Interviewer: A helical proline sits in this site, touched by phenylalanines of the starting nanobody. The target is a transglutaminase-like domain-containing protein from Scytonema.

Its sequence is: MKKKNLPANSPCEVLQTILAPYAAMKHLDCQDLARVIITVLAEIDIPYEVFVGRVSYQKWQSPKHIWIDIHGEMRIDFRLKHCTRLQADMISSKTMPYGVFNPYDFPEYVYRGDAIYMTVPPKPILEEILDPMRREPVDCSFY

The starting nanobody is: EVQLVESGGGLVQAGGSLRLSCVASGITFYSDFTAWYRQPPGNERDWVATIFYRFQEFADSVKGRFTVSRDNAKNTLYLQMNSLEPEDTATYYCWDSKNQIWGQGTLVTVSS

Backbone model:
Amino acid sequence: MKKKNLPANSPCEVLQTILAPYAAMKHLDCQDLARVIITVLAEIDIPYEVFVGRVSYQKWQSPKHIWIDIHGEMRIDFRLKHCTRLQADMISSKTMPYGVFNPYDFPEYVYRGDAIYMTVPPKPILEEILDPMRREPVDCSFY
Amino acid sequence: EVQLVESGGGLVQAGGSLRLSCVASGITFYSDFTAWYRQPPGNERDWVATIFYRFQEFADSVKGRFTVSRDNAKNTLYLQMNSLEPEDTATYYCWDSKNQIWGQGTLVTVSS
């Protein structure tokens, strides 16, 4: 006799399941996705830090990139592939970090950056961000 | 060492309520992914509820009847079971994902 499948077995798997529908929204750029993610984290009361910096893999270095850390044990980055303009020879033999993961599982990918303050958007602003009829990203100037 | 100890099980009539406790030592529940499971007689363990920070989720069979909470000062996870049915008869276990450990279990018997 089999019961309904269990939810994800780890914090990373649970959080990735919650966030994946937003990460699938093509109109959300890196900043808007980060704003949606921190709204979800605040709602479930998970402390986080938002970082801006660069990701290095061997000789390759990303352009300016944004990610979210939780206690240094979980990293949230759904957009590294989009920012890398991937080379087949750089990624074909190795799994690139994606989603919600433990940074220690990807030691070849070095994330370097600084924590930034990012405001959790008020609900009316969040609704505008999530509206698929918006074709251009929200202004990325929050330095 | 890390240890989980369940308590609060017993015999109860259908429609009754019980509150189970899971006391932890060597870990802190607040940030841990923790869960309640149950094992009916002669069956495999079934998931009941999960708590992780303020995130909570319940098996469909117990939604609306069971609630989960924790007391961080006592390092204790609770399962409040209301409107109990004979099908809720099982040994109830708490589980901690970080340390991959189970408690010893506490038996709940629901009579009709």

How should we read what follows?

Designer: Every structure and outcome is computed, and none of these binders has been made or assayed. Numbering is sequential along each chain, with no antibody scheme.

Interviewer: What does the binder mutation F52W do?

Designer: It is predicted to strengthen binding and gives us the current lead. In CDR2, Phe52 rests against the target's Pro11 and Ile46. Tryptophan keeps those partners and also reaches Leu15 and Met74, so its larger ring probably covers this hydrophobic patch more fully. The binder's Tyr53 also picks up target Ile44.

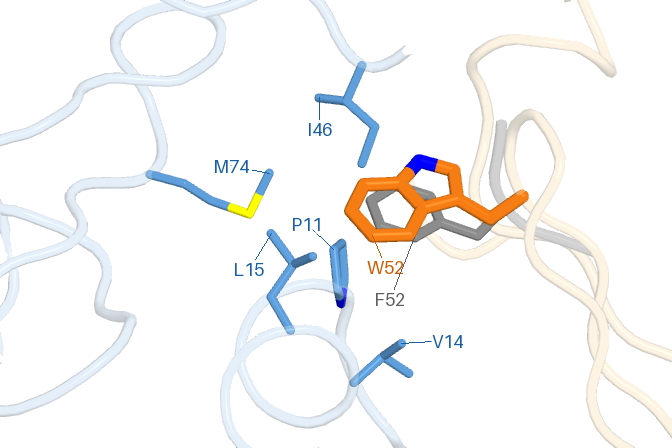
F52W, with the old side chain gray, the new one orange, and target Pro11, Val14, Leu15, Ile46 and Met74 blue. In every panel, a dashed line is a polar contact in that particular model; the text counts only contacts that most of the models share.

Interviewer: And Y53F/R54H, next along the loop?

Designer: A large predicted loss. In the current lead, Tyr53 lies along the target's Ile44 to Pro47 and hydrogen-bonds to His71, while Arg54 makes a backbone-to-backbone hydrogen bond with target Ile44. The variant has no reliable placement. Removing the tyrosine hydroxyl could matter, but so could introducing histidine.

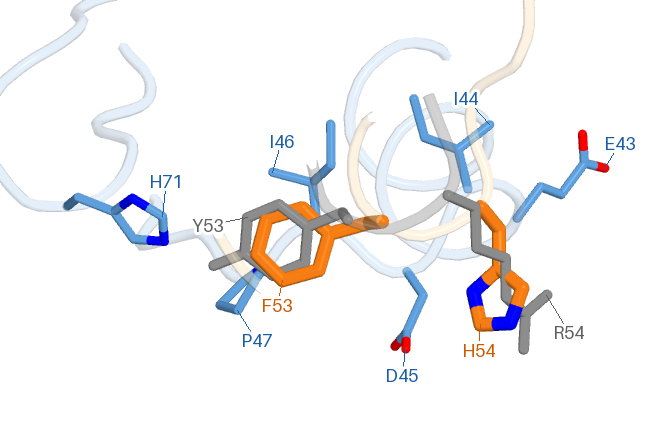
Y53F/R54H beside target Glu43 through Pro47 and His71.

Interviewer: How does F33L/R54K fare?

Designer: The modelled interaction gets stronger, and both mutations carry forward. In CDR1, Leu33 keeps phenylalanine's contacts with target Pro11 and Val14 but drops Ser10. Lys54 preserves arginine's backbone bond and its packing against target Ile44 and Asp45. Ile44 also trades contact with the binder's Tyr53 for Phe55. These small shifts don't clearly explain the gain.

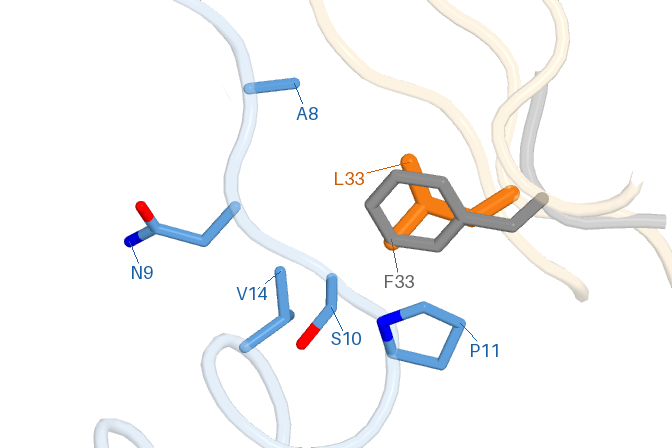
F33L beside target Ala8 through Pro11 and Val14.

Interviewer: What about W52L?

Designer: That design is less likely to bind, by the model, so tryptophan stays. Leucine still meets the target's Pro11, Val14 and Leu15, but loses Ile46 and Met74. Being hydrophobic seems insufficient here without the reach to span the patch.

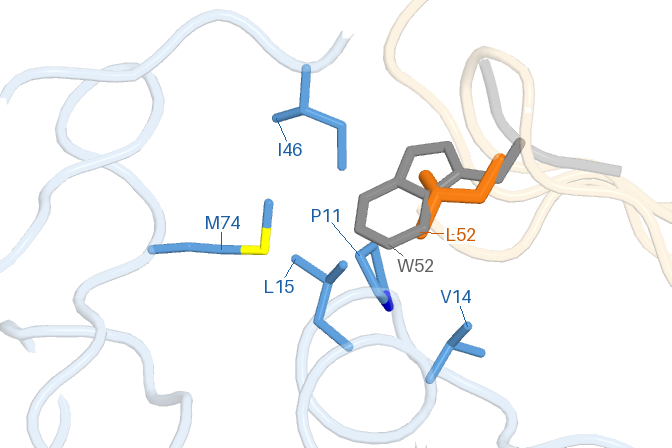
W52L with target Pro11, Val14, Leu15, Ile46 and Met74.

Interviewer: What happens with K54V?

Designer: It is predicted to weaken binding sharply, and no dependable bound arrangement emerges. Lys54 bonds to target Ile44 through its backbone, which valine could do in principle, so the side chain evidently matters too. A long, positive chain may suit the neighbouring target Asp45 better than a short, branched one.

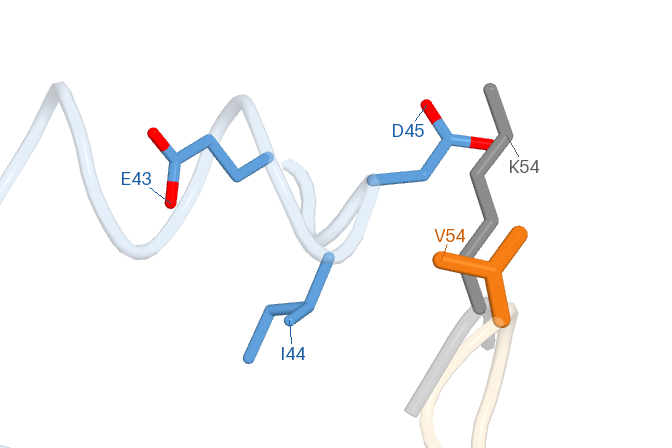
K54V near target Glu43, Ile44 and Asp45.

Interviewer: And the trial combining L33G/A35L/F55Y?

Designer: The modelled interaction gets much weaker, with the binder's position uncertain. Glycine removes the side chain lying against target Pro11 and Val14. Leucine adds bulk where Ala35 only grazes target Ala8, and tyrosine adds a polar hydroxyl where Phe55 meets target Val14, Ile18 and Ile44. Any of these could contribute, and none is kept.

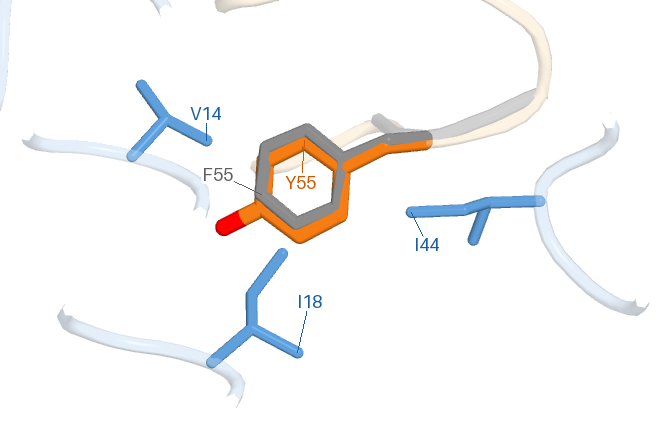
F55Y with target Val14, Ile18 and Ile44.

Interviewer: Where does T34V/F55A/S97Y land?

Designer: It is a predicted gain and becomes the current lead. In CDR3, Ser97 only skims target Ser10 and Pro11, whereas tyrosine settles against them. Aromatic rings often pack well on proline. Ala55 gives up most of phenylalanine's contact, and position 34 has no consistent partner before or after.

Elsewhere, the binder's Glu57 gains a hydrogen bond to target Asn9 and contact with Val14, while its Leu33 leaves Val14 and its Trp95 leaves target Ala8. Tyr97 is a plausible contributor, but the credit belongs to the set.

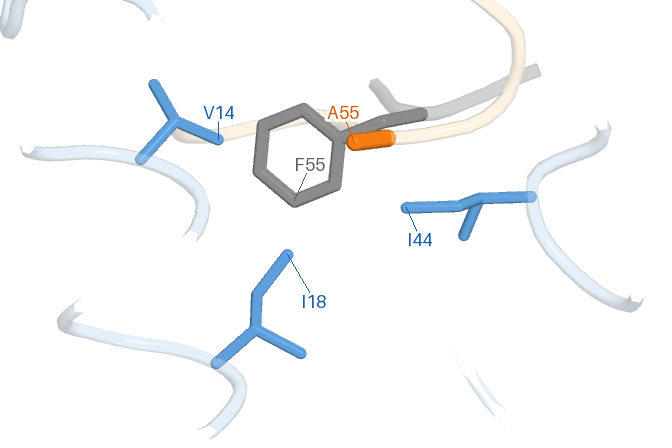
F55A with target Val14, Ile18 and Ile44.

Interviewer: What comes of L33Y/K54L?

Designer: It is far less likely to bind, by the model. Tyr33 keeps leucine's contacts with target Ser10 and Pro11, adding Val14 and a hydrogen bond to the Asn9 backbone. Leu54 retains lysine's contacts, though the binder's Trp52 loses target Val14. The contacts hardly explain so large a drop. Losing the positive charge near target Asp45 is one possibility.

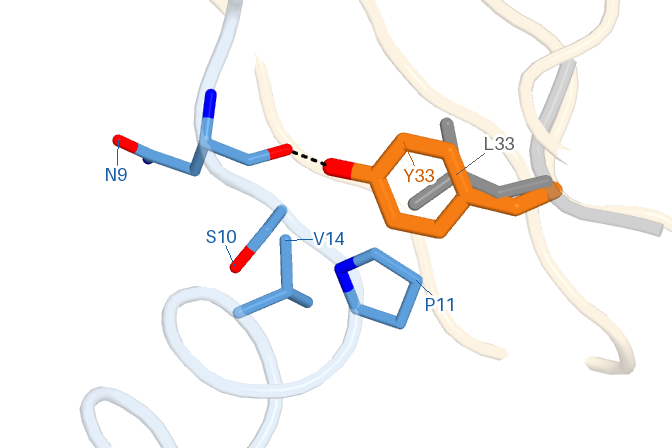
L33Y beside target Asn9, Ser10, Pro11 and Val14.

Interviewer: How about Y53Q?

Designer: The predicted loss is large, and the variant cannot be placed with confidence. Tyr53 lies against the target's Asp45, Ile46 and Pro47 while bonding to His71. Glutamine can form hydrogen bonds, but probably cannot replace the ring's broad surface and reach.

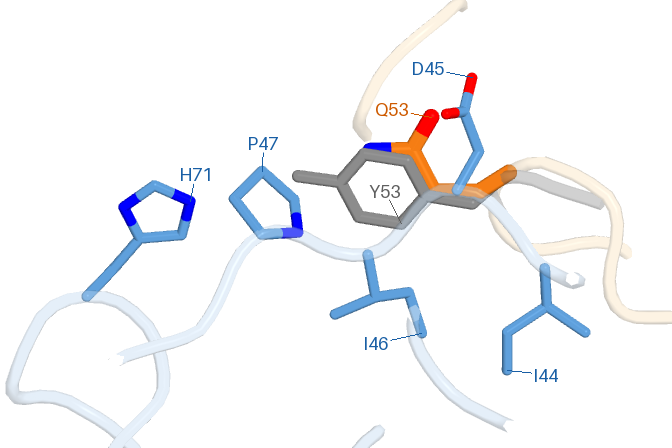
Y53Q beside target Ile44 through Pro47 and His71.

Interviewer: What does A35V/T50Y/K54R give?

Designer: A weaker modelled interaction, so the current lead stands. Positions 35 and 50 lose their faint contact with target Ala8, and Tyr50 meets target Val14, as does Leu33. Arg54 keeps lysine's contacts. However, the binder's framework residues Tyr37 and Trp47 stop packing against Ala8, and its Glu57 loses the bond to Asn9. Loosening the hold on that target loop may be the cost, though no single mutation can be blamed.

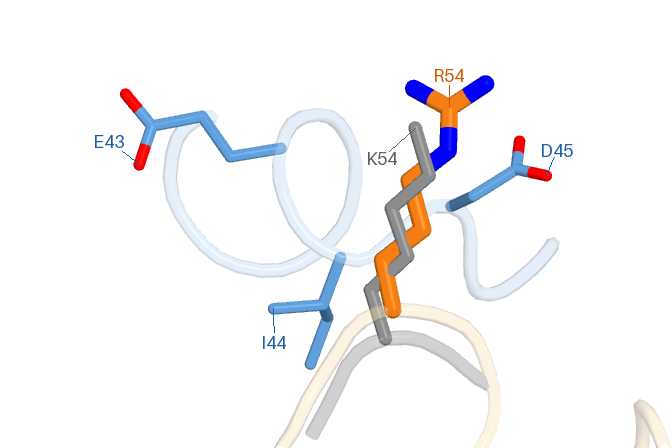
K54R near target Glu43, Ile44 and Asp45.

Interviewer: And D32N, in CDR1?

Designer: Predicted binding is essentially unchanged, and the mutation is not adopted. Neither aspartate nor asparagine consistently touches the target, which fits this charge making little difference.

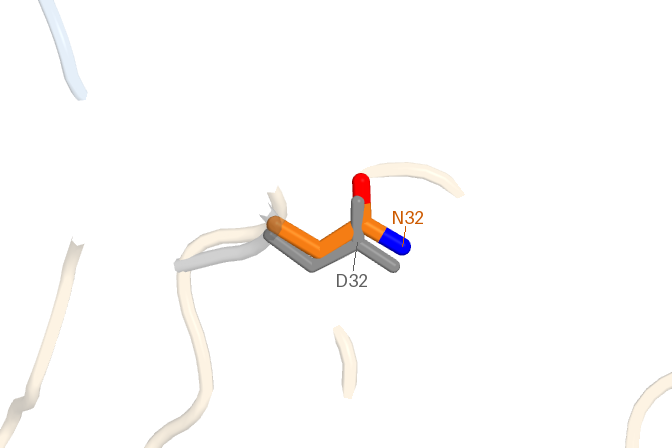
D32N, with no target residue close enough to draw.

Interviewer: What about its neighbour, S31I?

Designer: That is predicted to weaken binding, so serine stays. Neither residue has a stable target contact, although the binder's Glu57 loses its packing against target Val14. An indirect effect on loop shape is possible, but the contacts leave the cause open.

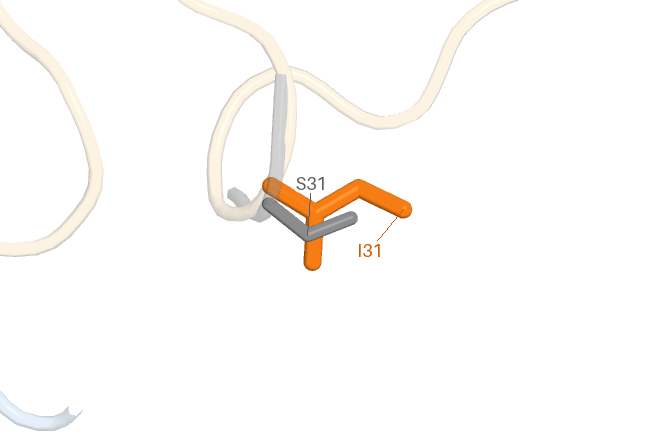
S31I, with no target residue near enough to show.

Interviewer: How does W52F/Y53R compare?

Designer: The modelled interaction gets far weaker. Phe52 loses target Val14 and Met74, and the binder's Glu57 also leaves Val14. Arg53 forms a salt bridge with target Asp45 and a hydrogen bond to its backbone, keeping Ile46 but giving up Pro47 and His71. The new charge pair apparently cannot make up for what these mutations together remove.

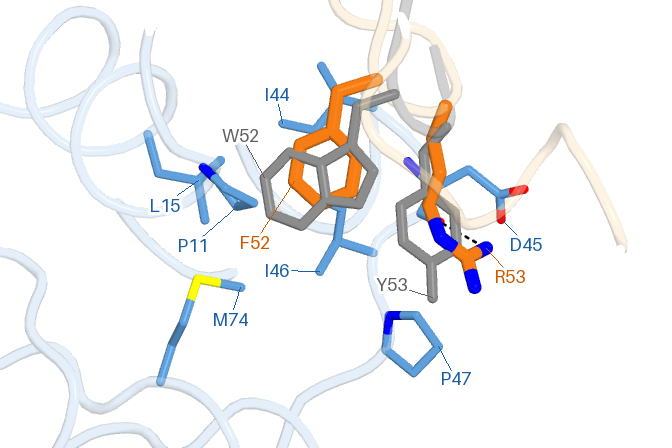
W52F/Y53R with target Pro11, Leu15, Ile44 through Pro47, and Met74.

Interviewer: What is the result for Y53D?

Designer: Binding becomes much less likely, by the model, with no trustworthy pose. Aspartate lacks the ring that lies along the target loop and is probably too short to reach target His71. It would also bring a negative charge near target Asp45.

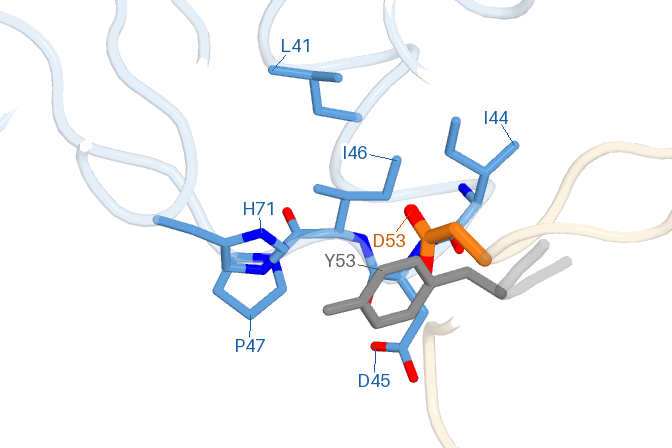
Y53D laid onto the earlier design's pose, near target Leu41, Ile44 through Pro47, and His71.

Interviewer: And W52Y/F58H?

Designer: The prediction is about level, so the current lead remains. Tyr52 loses target Val14 but keeps Pro11, Leu15, Ile46 and Met74, while position 58 has no regular contact either way. Tyrosine and tryptophan both reach Met74, which phenylalanine and leucine miss. That suggests the reach matters, though tyrosine appears only alongside F58H.

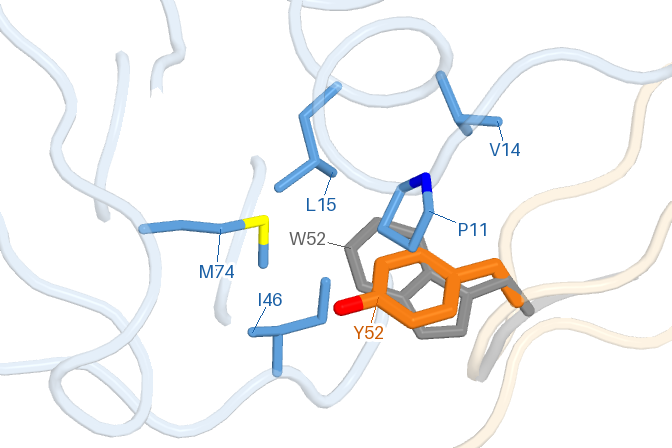
W52Y with target Pro11, Val14, Leu15, Ile46 and Met74.

Interviewer: What does Y30R do?

Designer: It leaves modelled binding much the same and is not carried forward. Tyr30, in CDR1, rests against target Asp45 and hydrogen-bonds to it, whereas arginine finds no lasting partner. That contact therefore seems dispensable, and offering an opposite charge doesn't guarantee a salt bridge.

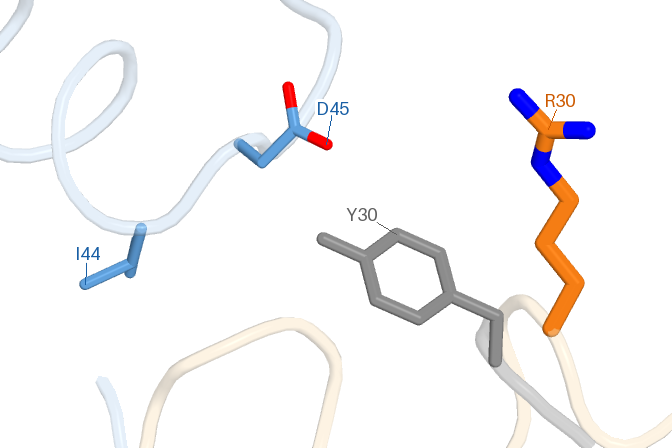
Y30R near target Ile44 and Asp45.

Interviewer: How does K54Y turn out?

Designer: It brings a steep predicted loss. Lysine's contacts with target Ile44 and Asp45 give way to an uncertain placement. As with valine, the positive charge and flexibility are gone, and either may matter at this end of the target helix.

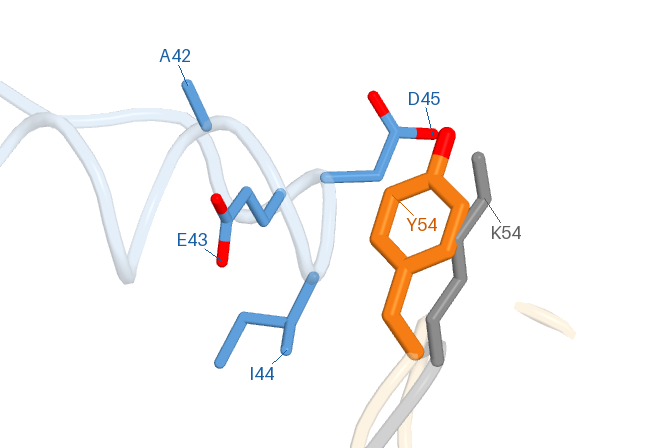
K54Y laid onto the earlier design's pose, beside target Ala42 through Asp45.

Interviewer: Which design is best overall?

Designer: The one carrying F33L/T34V/F52W/R54K/F55A/S97Y. By the model, it is far more likely to bind than the starting nanobody, and its interface is predicted with confidence.

Its sequence is: EVQLVESGGGLVQAGGSLRLSCVASGITFYSDLVAWYRQPPGNERDWVATIWYKAQEFADSVKGRFTVSRDNAKNTLYLQMNSLEPEDTATYYCWDYKNQIWGQGTLVTVSS

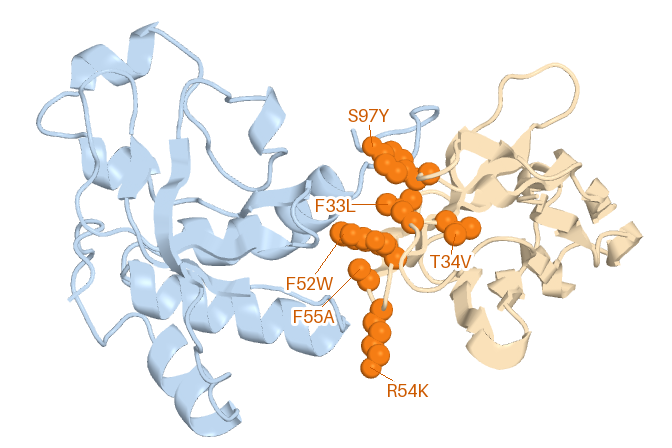
The whole final complex, with the target pale blue, the binder pale orange and side chains that differ from the start as orange spheres.

Interviewer: So what does this target want from a binder?

Designer: The predictions favor an interface built around CDR2. Position 52 wants a large aromatic spanning the target's Pro11, Leu15, Ile46 and Met74, meaning tryptophan or perhaps tyrosine. Position 53 wants tyrosine, lying along target Asp45 to Pro47 and bonding to His71. Position 54 suits a long, positive side chain, lysine or arginine, beside target Asp45, with its backbone bonded to Ile44.

Around that core, the favored design sets Leu33 and Tyr97 against target Ser10 and Pro11, and tolerates alanine at 55, although these arrive only in combinations. Its Tyr37, Trp47 and Glu57 hold the target's Pro7 to Asn9 loop. Binder positions 30 and 32 look more forgiving.

The predictions argue against leucine or phenylalanine at 52, giving up the ring at 53, uncharged replacements at 54, and isoleucine at 31. They favor preserving the CDR2 core over trading it for new contacts.